A nanobody against a RelE/ParE family toxin

A lone phenylalanine was the only aromatic residue in the site, which otherwise mixed aliphatic side chains with mostly positive charges across strands and helices. The target was a type II toxin-antitoxin system RelE/ParE family toxin from the Patescibacteria group, possibly a single domain of it.

Target sequence: MVYKFVLTKQAATDLRSLEKETVKRILKKLIWFEKQSEPLHYAKRLREPAAGDVRFRIGDYRAIALINHKQKRIEIVQIGHRREIYL

Starting nanobody: QVKLEESGGGLVQAGGSLRLSCAASGRTFYILVMGWFRQTPGKERELVAAISLLIDDTHYADSVKGRFTISRDNAKSTVYLQMNSLKPEDTAVYYCAAGTLSSSDLYWGPGTQVTVSS

Every structure and outcome here came from computer prediction, and none was measured at the bench. Residues are numbered sequentially along each chain, without an antibody numbering scheme. All swaps were in the binder's three binding loops, CDR1 to CDR3, and each mutant was made from the best design so far and compared with it.

Mutant 1. Leu32Phe and Asp57Asn were assessed together, and the verdict was a predicted loss. Leu32 in CDR1 had packed on the target's Leu7, while Asp57 in CDR2 formed a salt bridge with the target's Lys24. Asparagine keeps aspartate's shape but lacks its charge, and phenylalanine needs more room than leucine. Either might have hurt, but the mutant could not be placed reliably on the target. The starting design was kept.

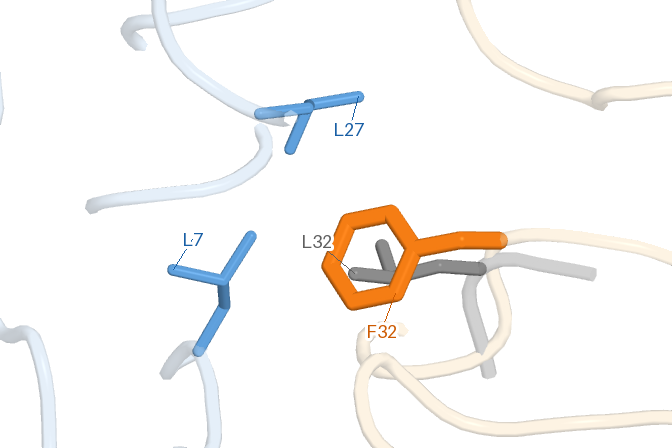
Leu32Phe beside the target's Leu7 and Leu27, with the old side chain gray, the new one orange and target residues blue. Dashes in these pictures mark polar contacts in a single prediction; a bond that most other predictions lack is treated as absent in the text.

Mutant 2. Tyr30Leu with Asp105Pro left predicted binding about the same. Tyr30 in CDR1 had rested on the target's Val6, and Asp105 in CDR3 only grazed the target's Lys4. Leucine might have supplied similar nonpolar contact, and Asp105 had little to lose, though the mutant's position was too uncertain to confirm this. Neither swap was carried forward.

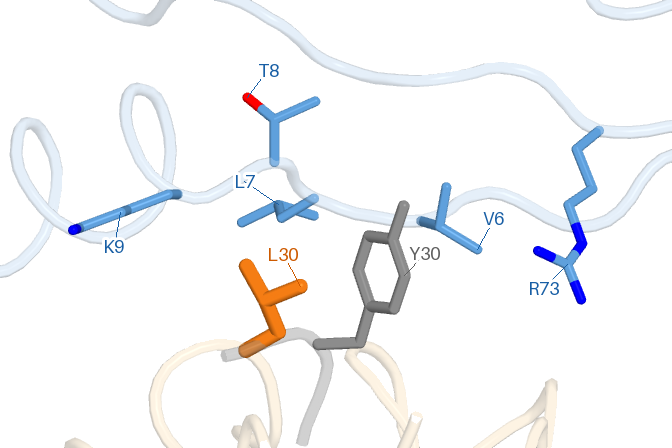
Tyr30Leu near the target's Val6, Leu7, Thr8, Lys9 and Arg73.

Mutant 3. Next to the best design so far, the Thr100Ile and Ser102Thr mutant was predicted to bind worse. In CDR3, Thr100 had brushed the target's Phe5, and Ser102 had hydrogen-bonded to Glu34 on a target helix. Threonine retains a hydroxyl, so if position 102 was responsible, the added methyl may have disturbed the bond's geometry. No dependable pose emerged, and both swaps were dropped.

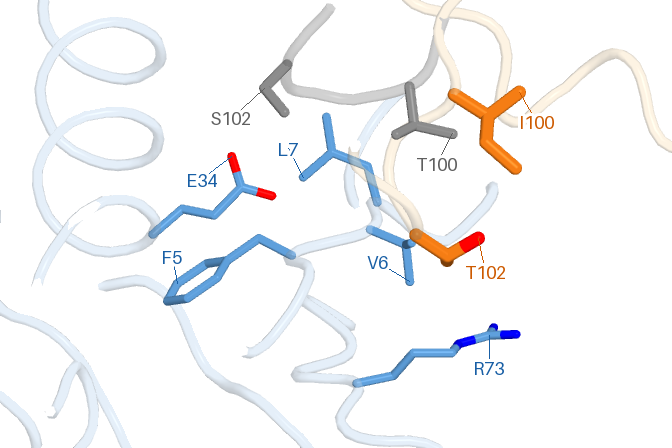
Thr100Ile and Ser102Thr, laid onto the earlier design's pose, near the target's Phe5, Val6 and Glu34.

Mutant 4. As for Leu54Asp with Ile55Gln, the binder ended up with weaker predicted binding. These CDR2 positions had covered a helical patch of the target: Leu54 touched Leu15, Arg16 and Leu27, while Ile55 touched Lys20, Val23 and Lys24, with a backbone hydrogen bond to Lys20. Polar replacements probably suited it poorly, since even lysine and arginine offer long hydrocarbon stems for packing. The new arrangement was unresolved, and the pair was discarded.

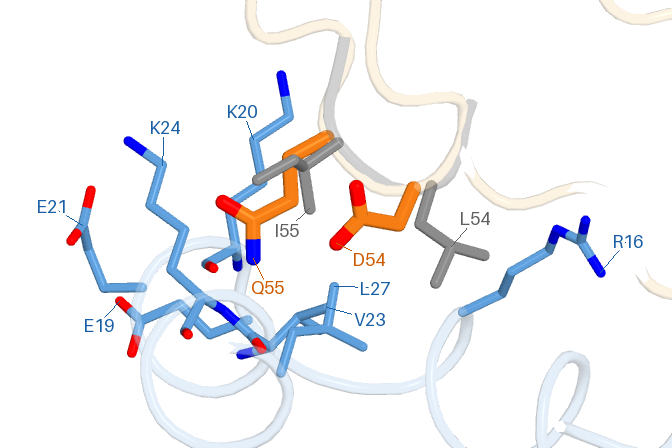
Leu54Asp and Ile55Gln, laid onto the earlier design's pose, near the target's Arg16, Lys20, Val23, Lys24 and Leu27.

Mutant 5. The mutant carrying Asp57Asn and Ser102Gly was predicted to associate less readily with the target. It gave up both the charge that paired with the target's Lys24 and the hydroxyl available to the target's Glu34. Losing polar anchors in two loops plausibly explained the result, although the model found no settled placement. The starting design stayed.

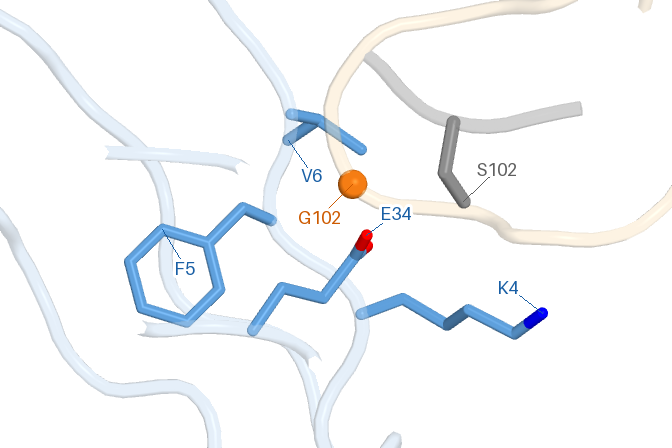
Ser102Gly, laid onto the earlier design's pose, near the target's Lys4, Phe5, Val6 and Glu34.

Mutant 6. For Leu32Asp with Ser102Gly, the computed verdict was a loss. Aspartate put a charge where leucine had met the target's Leu7, and burying a charge against hydrocarbon is usually costly. Glycine again removed the side chain facing the target's Glu34. With an uncertain pose and neither swap tested alone, the cause stayed open, and neither was kept.

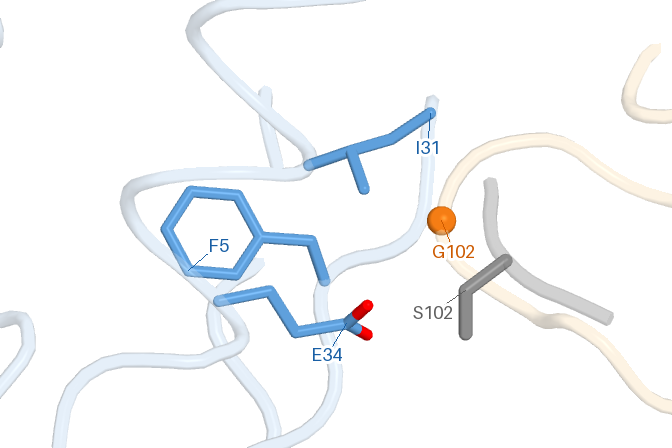
Ser102Gly near the target's Phe5, Ile31 and Glu34.

Mutant 7. Ile55Val and Ser102Arg made the binder worse in prediction. Valine, one carbon shorter than isoleucine, may have covered the target's Lys20, Val23 and Lys24 less fully. Arginine could in principle pair with the target's Glu34, but might have been too long for a spot where serine already reached. No trustworthy complex was obtained, and the swaps were set aside.

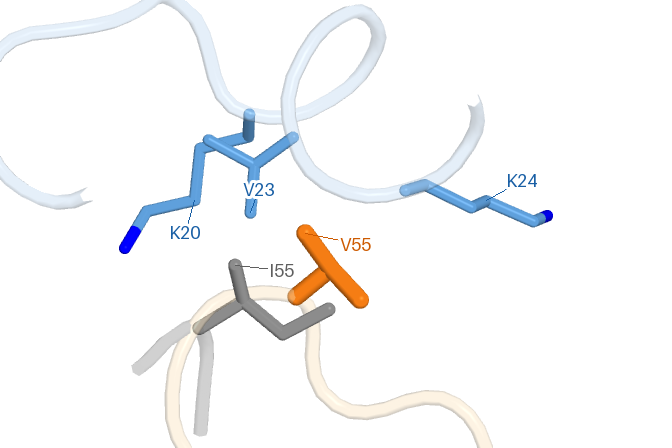
Ile55Val beside the target's Lys20, Val23 and Lys24.

Mutant 8. Compared with the best design so far, Leu101Phe with Ser102His was expected to bind worse. Leu101 in CDR3 had nestled among the target's Phe5, Leu30 and Ile31, where strand met helix, beside the bond from Ser102 to the target's Glu34. Two adjacent rings may have overcrowded this spot, though their contacts could not be established. Both were dropped.

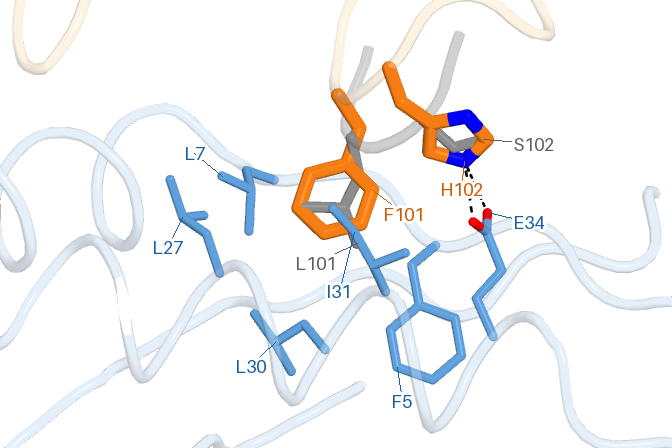
Leu101Phe and Ser102His among the target's Phe5, Leu7, Leu30, Ile31 and Glu34.

Mutant 9. With Leu32Phe and Asp57Met, the binder ended up weaker in the model. Methionine could not replace the salt bridge to the target's Lys24, and phenylalanine again enlarged the side chain facing the target's Leu7. Because mutant 1 shared Leu32Phe and also removed the charge, this did not separate the two explanations. The pose was unreliable, and the starting design remained.

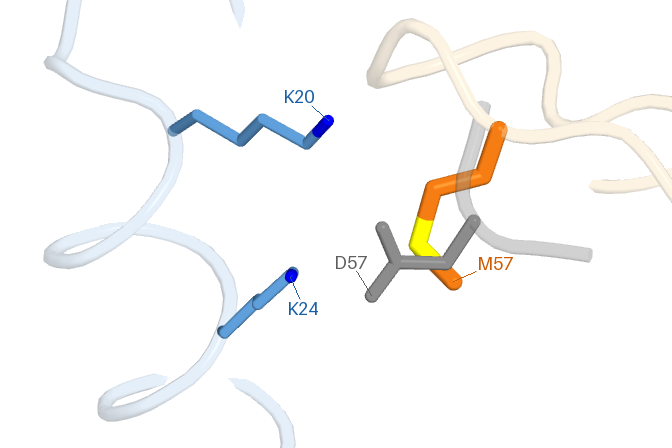
Asp57Met beside the target's Lys20 and Lys24.

Mutant 10. The Thr100Leu and Ser103Pro mutant was predicted to associate far more readily with the target. Where Thr100 had only skimmed the target's Phe5, Leu100 packed on the target's Val6. Position 103 had no steady contact before or after, though proline may have stiffened CDR3. In CDR1, Phe29 left the target's Lys9 and gained its Val6, Leu7 and Arg73. This suggested a better fit along the strands, attributable only to the pair. It became the best design so far.

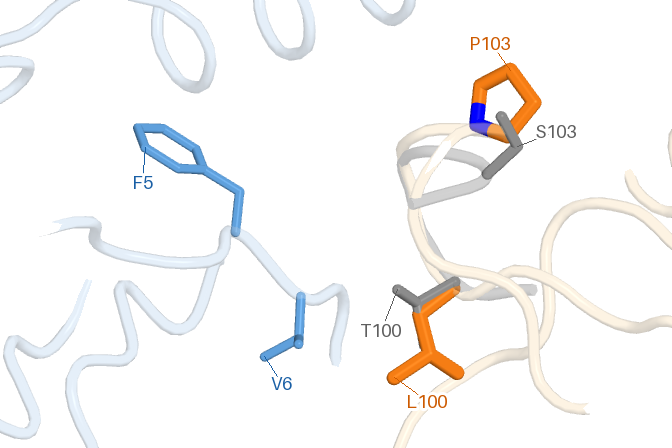
Thr100Leu and Ser103Pro with the target's Phe5 and Val6.

Mutant 11. Phe29Met with Leu54Arg drew a verdict of large predicted loss. The binder's Phe29 had been spanning the target's Val6, Leu7, Thr8, Arg73 and Glu75, a broad surface that a flat ring probably covered better than methionine. Leu54 had lain against the target's Ala12, Leu15, Arg16 and Val23, where arginine would bring like charges together. The model could not dock this mutant convincingly, and mutant 10 was retained.

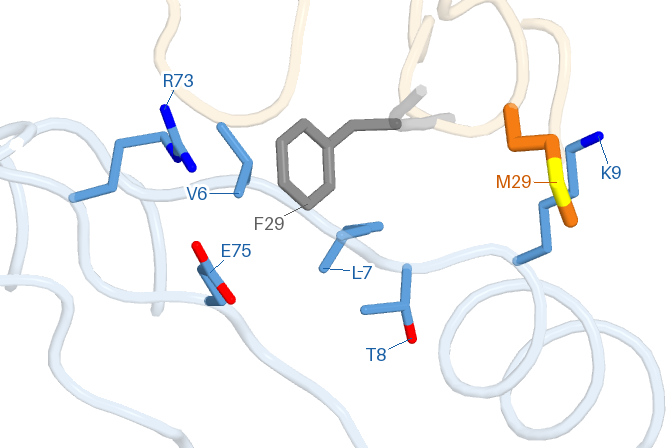
Phe29Met, laid onto the earlier design's pose, near the target's Val6, Leu7, Thr8, Arg73 and Glu75.

Mutant 12. Tyr30Leu and Leu54Val made predicted binding far worse. The binder's Tyr30 by now packed on the target's Leu7 and Ala12 and shared a backbone-to-backbone hydrogen bond with that Leu7. Valine at 54 stayed nonpolar but had less reach toward the target's helical patch. Tyr30Leu had appeared in neutral mutant 2, but its contacts had since changed, so the blame could not be pinned on valine. The pose was doubtful, and neither swap survived.

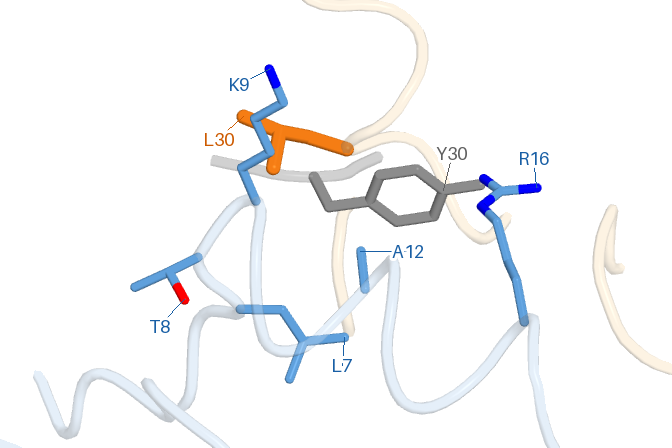
Tyr30Leu near the target's Leu7, Ala12 and Arg16.

Mutant 13. Next to the best design so far, the Val33Ile and Gly99Arg mutant was predicted to bind far better. Neither position had touched the target steadily; afterward Ile33 in CDR1 still did not, and Arg99 in CDR3 only grazed the target's Ile31. The gains lay elsewhere: the binder's Leu101 reached the target's Leu7, Pro103 packed on its Ile31, and Asp105 formed a salt bridge with its Arg73. The pair may have helped indirectly by shaping CDR3. Both were carried forward.

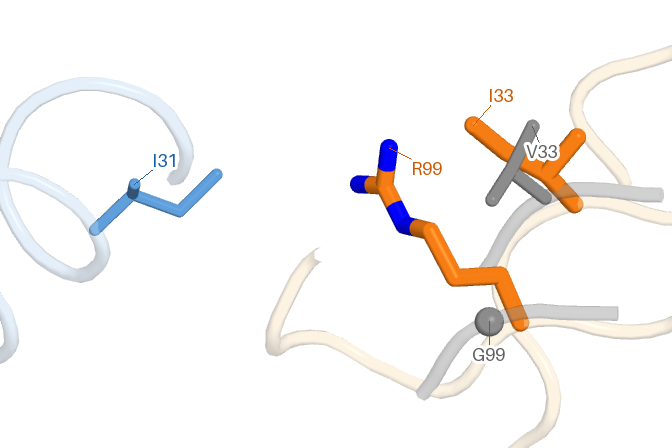
Gly99Arg and Val33Ile with the target's Ile31.

Mutant 14. As for Phe29Tyr with Ser104Thr, modelled binding ended up far worse. The binder's Phe29 had packed on the target's Val6, Leu7, Arg73 and Glu75, and Ser104 in CDR3 had hydrogen-bonded to the target's Lys4. The swaps added only a hydroxyl and a methyl, suggesting that at least one position had a closely defined fit. No firm pose showed which, and mutant 13 stayed.

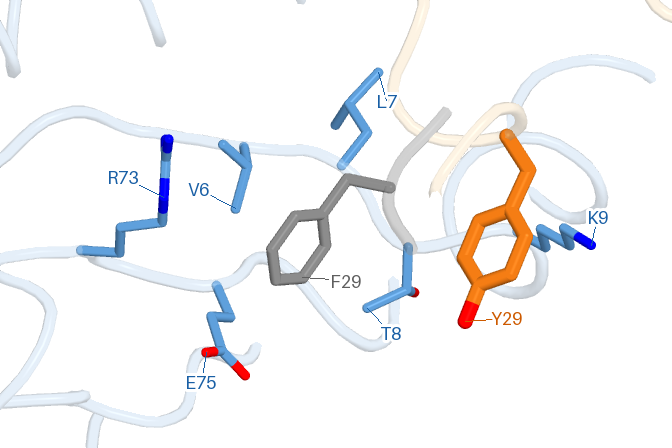
Phe29Tyr, laid onto the earlier design's pose, near the target's Val6, Leu7, Arg73 and Glu75.

Mutant 15. With Leu54Asp and Leu101Phe, association was predicted to be far poorer. Aspartate might have attracted the target's Arg16, but would also have faced its nonpolar Ala12, Leu15 and Val23. Phenylalanine may have been too bulky for the space Leu101 filled among the target's Phe5, Leu7, Leu30 and Ile31. Both swaps had featured in earlier losing pairs. The placement was again uncertain, and they were discarded.

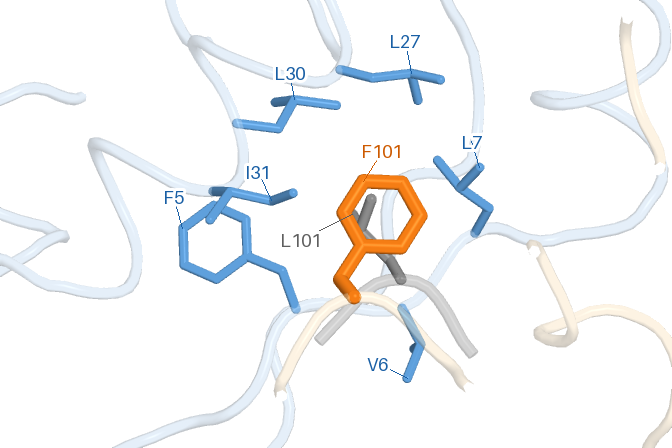
Leu101Phe, laid onto the earlier design's pose, among the target's Phe5, Leu7, Leu30 and Ile31.

Mutant 16. The verdict on Arg27Glu with Tyr30Glu was a large predicted loss. The binder's Arg27 in CDR1 had sat near the target's like-charged Lys9, so reversing its charge looked favorable in principle. However, the binder's Tyr30 had packed on the target's Leu7 and Ala12, bonded to the Leu7 backbone and hydrogen-bonded to the target's Arg16. Losing that ring may have outweighed any attraction, though no reliable structure confirmed it. Neither swap was kept.

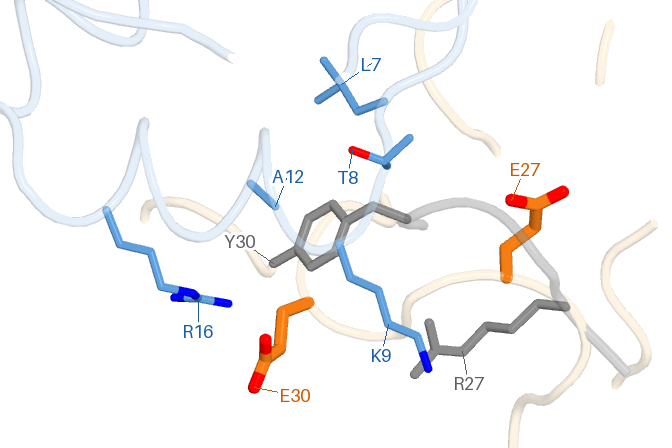
Arg27Glu and Tyr30Glu, laid onto the earlier design's pose, near the target's Leu7, Lys9, Ala12 and Arg16.

Mutant 17. Arg27Tyr and Ser52Asn made the binder better in prediction. Tyrosine removed the positive charge near the target's Lys9 without making a steady contact of its own, and position 52 in CDR2 had no steady contact before or after. The binder's Leu101 added packing on the target's Val6. Relief of repulsion was a plausible reason, but the swaps were not separated. Both were kept.

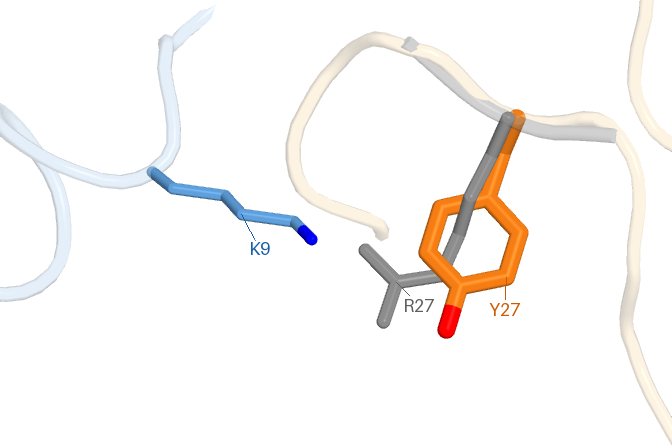
Arg27Tyr with the target's Lys9.

Mutant 17 was the best design overall, carrying Arg27Tyr, Val33Ile, Ser52Asn, Gly99Arg, Thr100Leu and Ser103Pro. It was predicted to bind far better than the starting design, and its interface was modelled with confidence.

Final nanobody: QVKLEESGGGLVQAGGSLRLSCAASGYTFYILIMGWFRQTPGKERELVAAINLLIDDTHYADSVKGRFTISRDNAKSTVYLQMNSLKPEDTAVYYCAARLLSPSDLYWGPGTQVTVSS

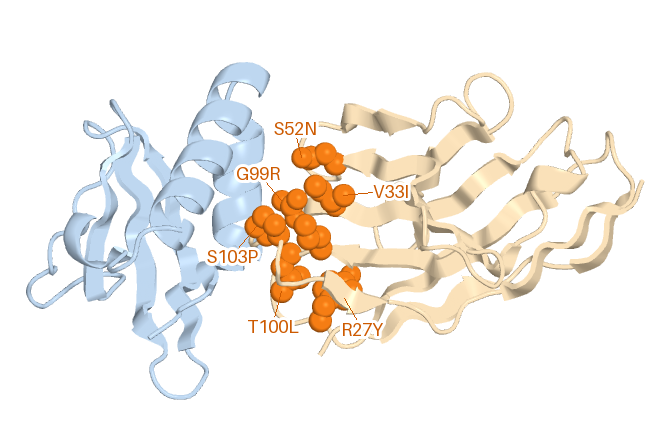
The whole final complex, with the target pale blue, the binder pale orange and side chains that differ from the start as orange spheres.

Because swaps came in pairs, preferences at single positions remained inferences. The predictions favored a nonpolar core in which the binder's Leu101 met the target's Phe5, Val6, Leu7, Leu30 and Ile31, with Pro103 also on that Ile31. They favored the binder's aromatic Phe29 across the target's strands and Tyr30 against its Leu7, Ala12 and Arg16. The target's helical face suited aliphatic side chains: the binder's Leu32, Leu54 and Ile55.

Around this core, the predictions favored small polar and acidic groups. The binder's Ser102 and Ser104 bonded to the target's Glu34 and Lys4, Asp57 paired with its Lys20 and Lys24, and Asp105 with its Lys4 and Arg73.

The predictions argued against charging or resizing the binder's packing leucines, replacing its Phe29 or contact serines, and neutralizing its Asp57. Positive charge near the target's Lys9 also seemed best avoided. Every predicted gain came from keeping the established anchors and changing loop positions that had made little or no favorable contact.